The target is a calcineurin-like phosphoesterase domain-containing protein from Caulobacterales, possibly just one domain of it. The binding site spans helices, a strand and loops, and the binder is a nanobody.

Target: MFKSLFRSKQQSRRPSSTDSRVVYAVGDIHGRLDLLDGLIERMTEDYGAMGRQDPPVLVMLGDYVDRGPQSSAVIDRLIALKGQAAEGRFEFRALMGNHEETLLHFLDDPMAGPSWVEYGGGETMASYGVQRPVGRAEPEAWEQTRQAFRAAFPPAHETFLRQLELMVVYGDYVFVHAGVKPGLPLERQVAADLLWIRNEFLDNPHGLKATVVHGHTPVEEVFVGRQRINVDTGAYATGVLTAIRLDGGEPKIIQFSKARGA

Starting nanobody: EVQLVESGGGLVQPGGSLRLSCAASGFSFGIFHMSWVRQAPGKGLEWVSYINPFGNYTNYADSVKGRFTISRDNSKNTLYLQMNSLRAEDTASYYCARVKGYYNSFDVWGQGTLVTVSS

Here is the predicted structure of the unmutated complex.
Amino acid sequence: MFKSLFRSKQQSRRPSSTDSRVVYAVGDIHGRLDLLDGLIERMTEDYGAMGRQDPPVLVMLGDYVDRGPQSSAVIDRLIALKGQAAEGRFEFRALMGNHEETLLHFLDDPMAGPSWVEYGGGETMASYGVQRPVGRAEPEAWEQTRQAFRAAFPPAHETFLRQLELMVVYGDYVFVHAGVKPGLPLERQVAADLLWIRNEFLDNPHGLKATVVHGHTPVEEVFVGRQRINVDTGAYATGVLTAIRLDGGEPKIIQFSKARGA
Amino acid sequence: EVQLVESGGGLVQPGGSLRLSCAASGFSFGIFHMSWVRQAPGKGLEWVSYINPFGNYTNYADSVKGRFTISRDNSKNTLYLQMNSLRAEDTASYYCARVKGYYNSFDVWGQGTLVTVSS
């Protein structure tokens, strides 16, 4: 027969809450390179004080572009972080946000342009040297803008954005941009929900045995609950960019704030 | 649990074609980046091709570009590799792999399917 597994392993199965890793998750950046750089320094100092020898994990939760002034430079910095992680001193995981999905859609379809601008995509275009159409533009103007944007958009940036993940897991924590569809197990979650869900997720128990770490819907202060942690403190508007450190103990909030333009 | 199972390998003459399939189960296939990786007898692993979750961005090793096509059907949880104009140096075990982070890092592997190109 079988060994009933003896459940020793299942003895009430209490897996490590982070698989023995130190994990930092960073909320929505939206073109604020100044805040990202400051927060990286704060996380580096925090990890250094822990005295650990194993590499930490850095999880970026999506929404790197739009609204703020330096979307192109934020992508450059994330690519540099990815390159640094290849040296083995930390693990780098970057999630796609709905703003990156919309940018990628516009690369191939001018009809994504009007809604992308409503989401702050004009600032992203400007960071690549491209002017958005003025007013209610005709389809031809959007196609001309798409061609200009595609010509200006570096291949390395497109590769980086197309390689963004949609979900990562460490122990009892699931990392996604927006959230999960309540009532579905992880293996049935789909990209549209992971990128776009709001109140259906925020207002309802999701039913998973994990804590969902997410951004997407800004809050004035980090929300830390048993079912979910919202790390999006509205950095573009508030000037406060937040990371959460998860290491098996109480979550630790790490923030960097700056007056606009400094 | 989480599994990847390849099929479609076999013996083929140079210049021929084969289509490999990889059936995925136990995870949400449609949200993961996927790759094909191969290993020729006595050699190391060689990345072959990559596809994003949406199926609309792909990349290939120079050695196979123009001859191989990666695709996916998320409704059937299946990854494909269409291999045309096969050459003796394509002889290898071919593995379906789930990408973790970068496309050359993988956390779930299949058992492989052998492709032999021989006159």

All structures and binding changes here are computed, not measured. Numbering is sequential along each chain, not by an antibody scheme. Mutations are always in the nanobody, and each round modifies the baseline, the best design so far.

## Round 1

In CDR1, S28 lies against target E187 and hydrogen-bonds to the Q189 backbone, F29 has no stable contact, and F32 grazes target M167. Are S28N, F29L and F32Y together deleterious to binding?

Result: Yes, they are predicted to be strongly deleterious. No reliable pose emerges, so contacts cannot explain why. The start remains the baseline.

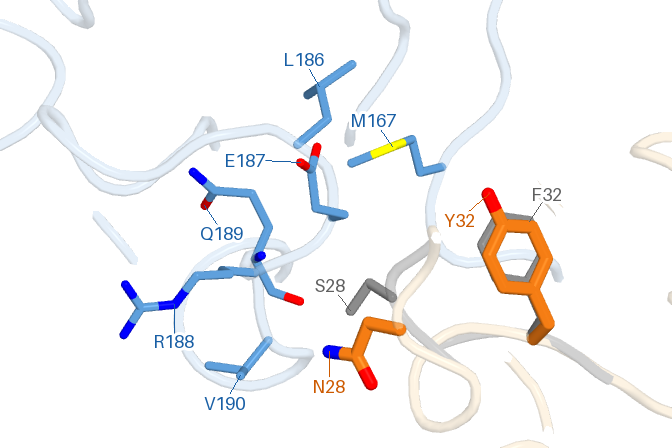
S28N and F32Y, laid onto the baseline pose near target M167, E187 and Q189, with old side chains gray, new ones orange and target residues blue. These views use one predicted model apiece and draw its polar contacts as dashes; the text follows the consensus of the predictions, so the two can differ.

## Round 2

CDR1's G26 and F32 brush target E187 and M167 respectively, and CDR2's Y50 brushes R162 and Q163. Assume G26T, F32I and Y50H are introduced. Is binding predicted to drop?

Result: Yes, sharply, so the baseline stays. T26 still skims E187, while I32 and H50 lose touch. Such faint contacts hardly explain the drop; the aromatic rings may support the loops themselves.

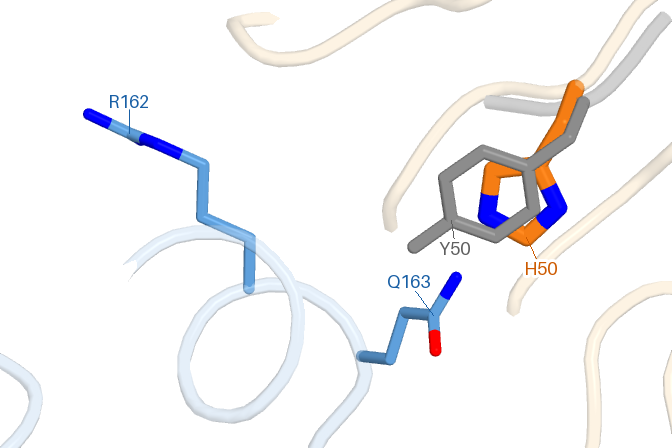
Y50H beside target R162 and Q163.

## Round 3

CDR1's F27 grazes target E187. In CDR3, Y102 rests on target K82 and hydrogen-bonds to its backbone, and Y103 rests on Q163. Is the F27Y, Y102F, Y103L variant likely to gain or lose affinity?

Result: It is predicted to lose a great deal and is dropped. Its pose is uncertain, though removing Y102's hydroxyl could cost the hydrogen bond.

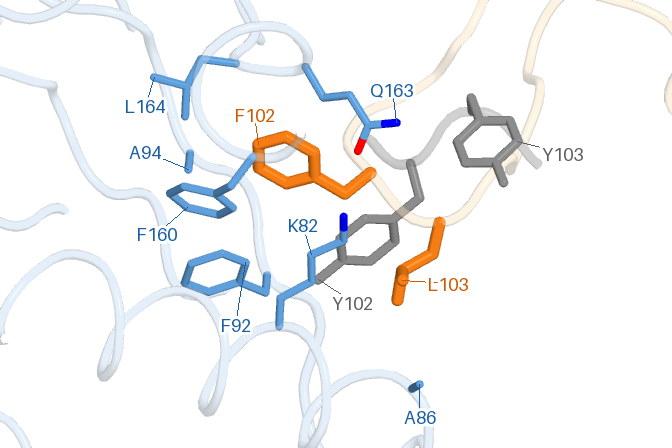
Y102F and Y103L, laid onto the baseline pose near target K82, F92 and Q163.

## Round 4

CDR1's I31 nestles among target L166, M167, V190 and L194. In CDR2, N52 brushes target R162, and F54 lies against M96 and A191. Are I31L, N52L and F54Y deleterious to binding?

Result: Yes, severely in the prediction, and the baseline holds. There is no dependable pose, but this hydrophobic patch may resist different branching or an added hydroxyl.

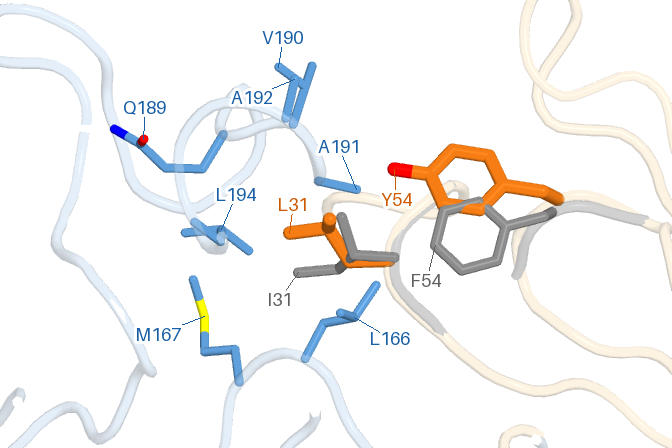
I31L and F54Y, laid onto the baseline pose near target L166, V190, A191 and L194.

## Round 5

Besides I31 in that patch and N52 near target R162, consider CDR3's G101, whose backbone hydrogen-bonds to target E165. Assume I31V, N52A and G101A are introduced. Is binding predicted to drop?

Result: Yes, steeply, and none is kept. The pose is unresolved. Valine may underfill the patch, or alanine may restrict a backbone that needs glycine's freedom.

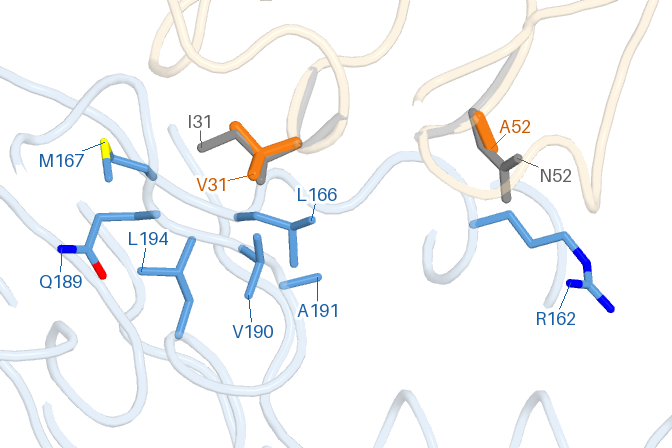
I31V and N52A, laid onto the baseline pose near target R162, L166 and V190.

## Round 6

S28 contacts target E187 and Q189. In CDR2, P53 rests on target L166, while Y57 hydrogen-bonds to T159 and leans on R162. Is the S28N, P53N, Y57F variant likely to gain or lose affinity?

Result: It is predicted to gain and becomes the baseline. N28 adds a backbone-to-backbone bond with E187, N53 stays on L166, and F57 gives up its hydrogen bond but covers T159, R162 and Q163.

Nanobody H33 and N52 gain bonds to the target backbone at Q163 and R162 respectively, and Y50 settles against Q163 as Y103 leaves it. A closer fit along this stretch may explain the gain, though no single mutation can be credited.

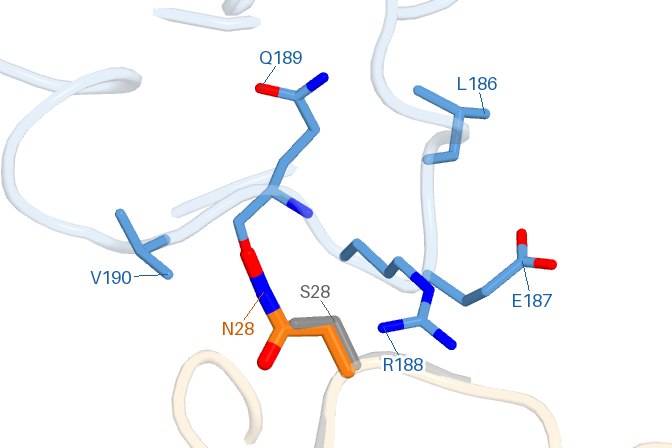
S28N beside target E187 and Q189.

## Round 7

N53 rests on target L166, CDR3's K100 presses against the likewise positive R93, and Y103 now lies on K82. Are N53H, K100R and Y103R deleterious to binding?

Result: Yes, they are predicted to be deleterious and are discarded. H53 keeps L166. R100 forms a salt bridge with target E91 and a hydrogen bond with Y170, but sits near positive R21 and R93. R103 detaches, and nanobody F54 loses M96 and A191. Repulsion and lost packing plausibly outweigh the new bonds.

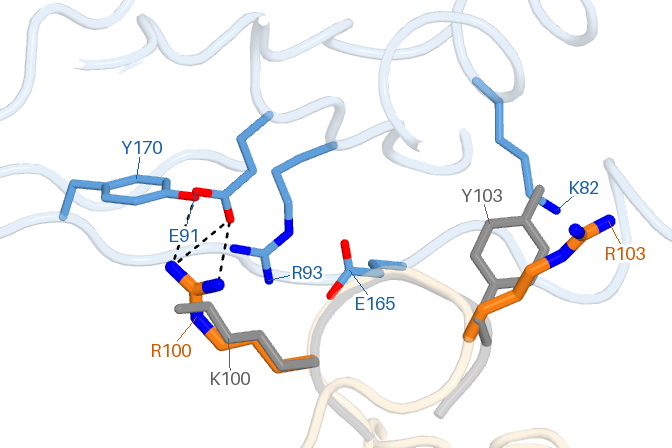
K100R and Y103R near target K82, E91, R93 and Y170.

## Round 8

Y50 lies against target Q163, F54 against M96 and A191, and Y103 against K82. Assume Y50S, F54W and Y103L are introduced. Is binding predicted to drop?

Result: Yes, by a wide margin, so the baseline stands. S50 and L103 make no lasting contact, and W54 only skims target E101 and A191. Nanobody N52, N53 and F57 also lose contacts, suggesting that bulky tryptophan or small serine unseats CDR2.

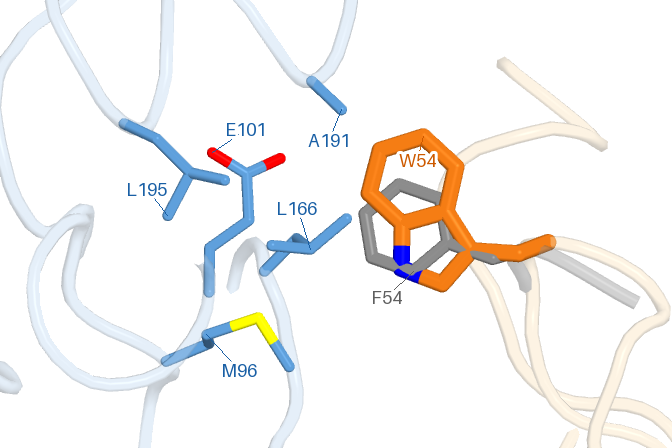
F54W near target M96, E101 and A191.

## Round 9

Y50 touches target Q163, N52 bonds to the R162 backbone, and Y102 now rests on K82, F92 and Q163. Is the Y50R, N52K, Y102R variant likely to gain or lose affinity?

Result: A heavy loss is predicted, and the variant is set aside. No trustworthy pose is found, but added positive charges would be expected to suit target K82 and R162 poorly.

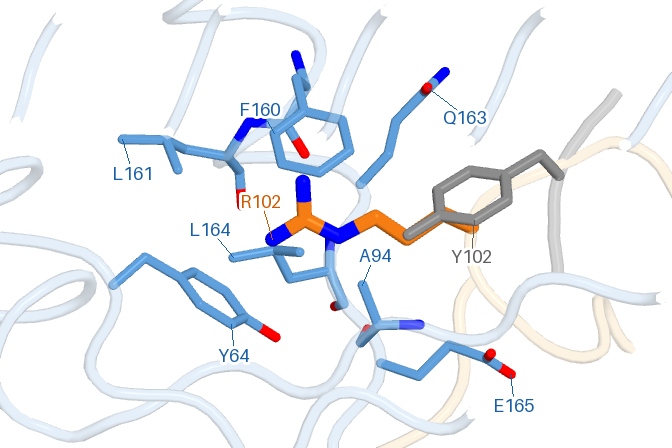
Y102R, laid onto the baseline pose near target A94, Q163 and E165.

## Round 10

N28 bonds to the target backbone at E187 and Q189, G101 bonds to E165, and Y102 covers K82, F92 and Q163. Are N28I, G101R and Y102W deleterious to binding?

Result: Yes, the predicted damage is large, and the baseline is unchanged. The pose is doubtful. As in round 5, position 101 may lack room for a side chain.

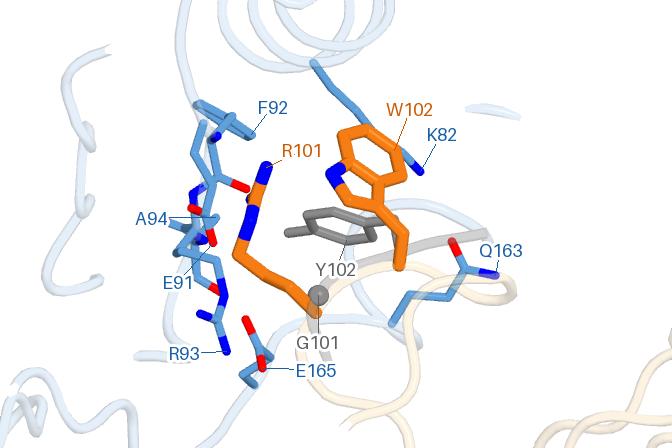
Y102W and G101R, laid onto the baseline pose near target K82, F92 and E165.

## Round 11

F29 has no stable target contact, K100 sits against positive target R93, and Y103 rests on K82. Assume F29L, K100N and Y103N are introduced. Is binding predicted to drop?

Result: No, it is predicted to rise, making this the baseline. N100 hydrogen-bonds to R93, L29 remains out of contact, and N103 grazes target A86. Nanobody I31 adds A191, while N28 and Y102 lose packing on E187 and Q163 respectively. Trading repulsion for a hydrogen bond is a plausible cause, though not isolated.

With S28N and F29L both accepted, F32Y becomes the main suspect in round 1.

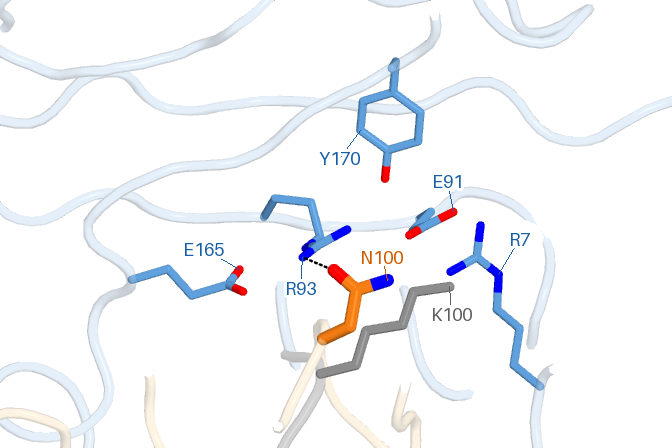
K100N beside target E91 and R93.

## Round 12

F54 lies against target M96 and A191. In CDR3, F106 brushes target F6, and D107 has no regular partner. Is the F54M, F106M, D107G variant likely to gain or lose affinity?

Result: It is predicted to lose considerably and is not kept. The pose shifts, M54 merely grazes M96, M106 and G107 make no stable contact, and nanobody N53 leaves L166. Flexible methionine may brace this patch less well than phenylalanine.

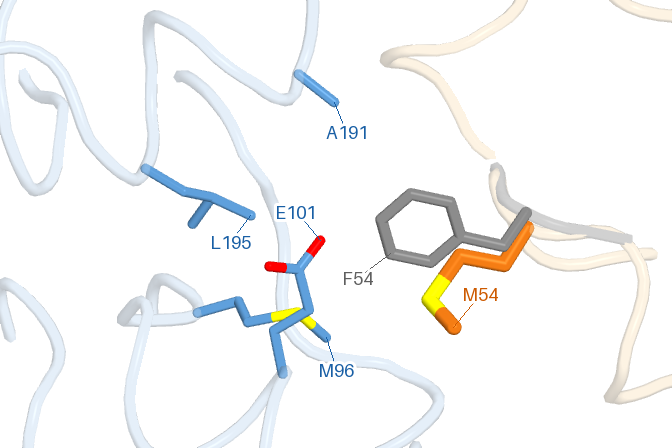
F54M near target M96 and A191.

## Round 13

In CDR2, N53 rests on target L166, N56 hydrogen-bonds to R162, and F57 covers T159, R162 and Q163. Are N53T, N56T and F57D deleterious to binding?

Result: Yes, according to the prediction, so the baseline remains. Both threonines retain their partners. D57 touches R162 and hydrogen-bonds to Q163 but loses T159, suggesting that a broad ring serves better than a small charged group.

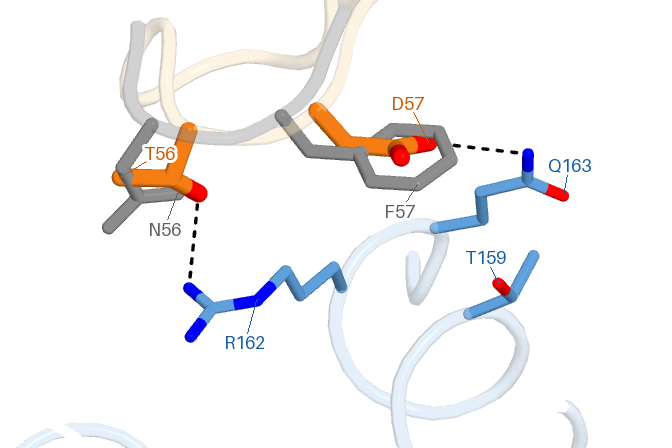
F57D and N56T beside target T159, R162 and Q163.

## Round 14

CDR1's H33 leans on target Q163 and bonds to the backbone of Q163 and L164. N52 bonds to the R162 backbone, while CDR3's N104 has no stable contact. Assume H33L, N52D and N104M are introduced. Is binding predicted to drop?

Result: Yes, greatly, and all are discarded. L33 and M104 touch Q163, but D52 barely reaches R162, the pose moves, and nanobody N56 and F57 lose contacts. Neither leucine nor aspartate has a side-chain donor for backbone carbonyls, a likely cause.

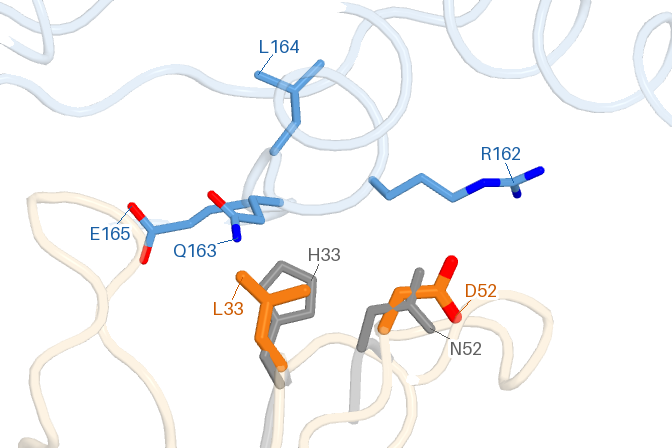
H33L and N52D beside target R162, Q163 and L164.

## Round 15

G26 brushes target E187, H33 holds the Q163 and L164 backbone, and Y50 rests on Q163. Is the G26L, H33G, Y50H variant likely to gain or lose affinity?

Result: It is predicted to lose, leaving the baseline in place. L26 and H50 only skim E187 and Q163 respectively, and G33 loses contact. As in round 14, histidine's missing hydrogen bonds probably matter.

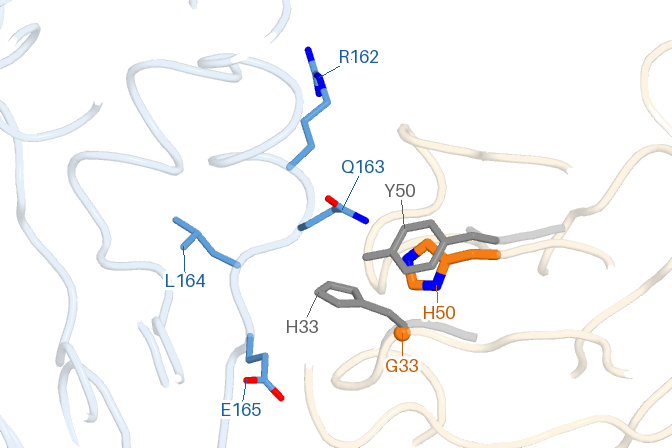
H33G and Y50H beside target Q163 and L164.

## What the target wants

The best design comes from round 11 and carries S28N, F29L, P53N, Y57F, K100N and Y103N. Its modelled interface is confident, and its predicted binding is far better than the start's.

Final nanobody: EVQLVESGGGLVQPGGSLRLSCAASGFNLGIFHMSWVRQAPGKGLEWVSYINNFGNFTNYADSVKGRFTISRDNSKNTLYLQMNSLRAEDTASYYCARVNGYNNSFDVWGQGTLVTVSS

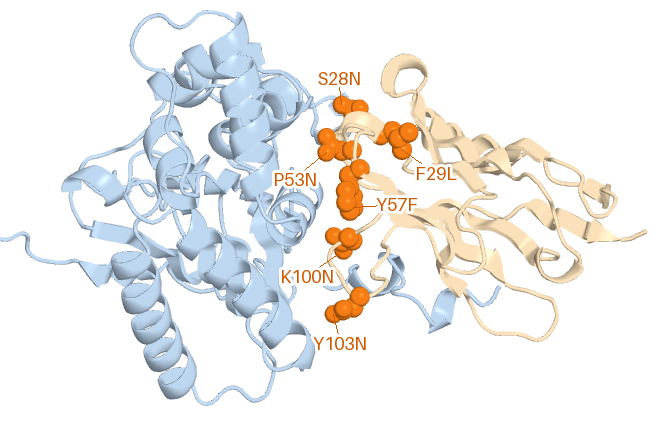
The final complex, with the target pale blue, the nanobody pale orange and side chains differing from the start as orange spheres.

Mutations always came in groups, so single-position preferences are inferences. The predictions favor hydrophobic side chains of the right shape: nanobody I31 against target L166, M167, V190, A191 and L194, and F54 against M96 and A191. They also favor aromatic rings, with nanobody Y50 and F57 along the target's T159 to Q163 stretch and Y102 on K82 and F92.

Neutral polar residues supply hydrogen bonds: nanobody H33 and N52 to the target backbone from R162 to L164, N28 to E187 and Q189, N56 to R162, and N100 to R93. Nanobody G101 bonds to E165 through its backbone and appears best left as glycine.

The predictions discourage positive charges near target K82, R93 and R162, reshaping nanobody I31 or F54, removing the donors at 33 and 52, and replacing F32, even though it scarcely touches the target.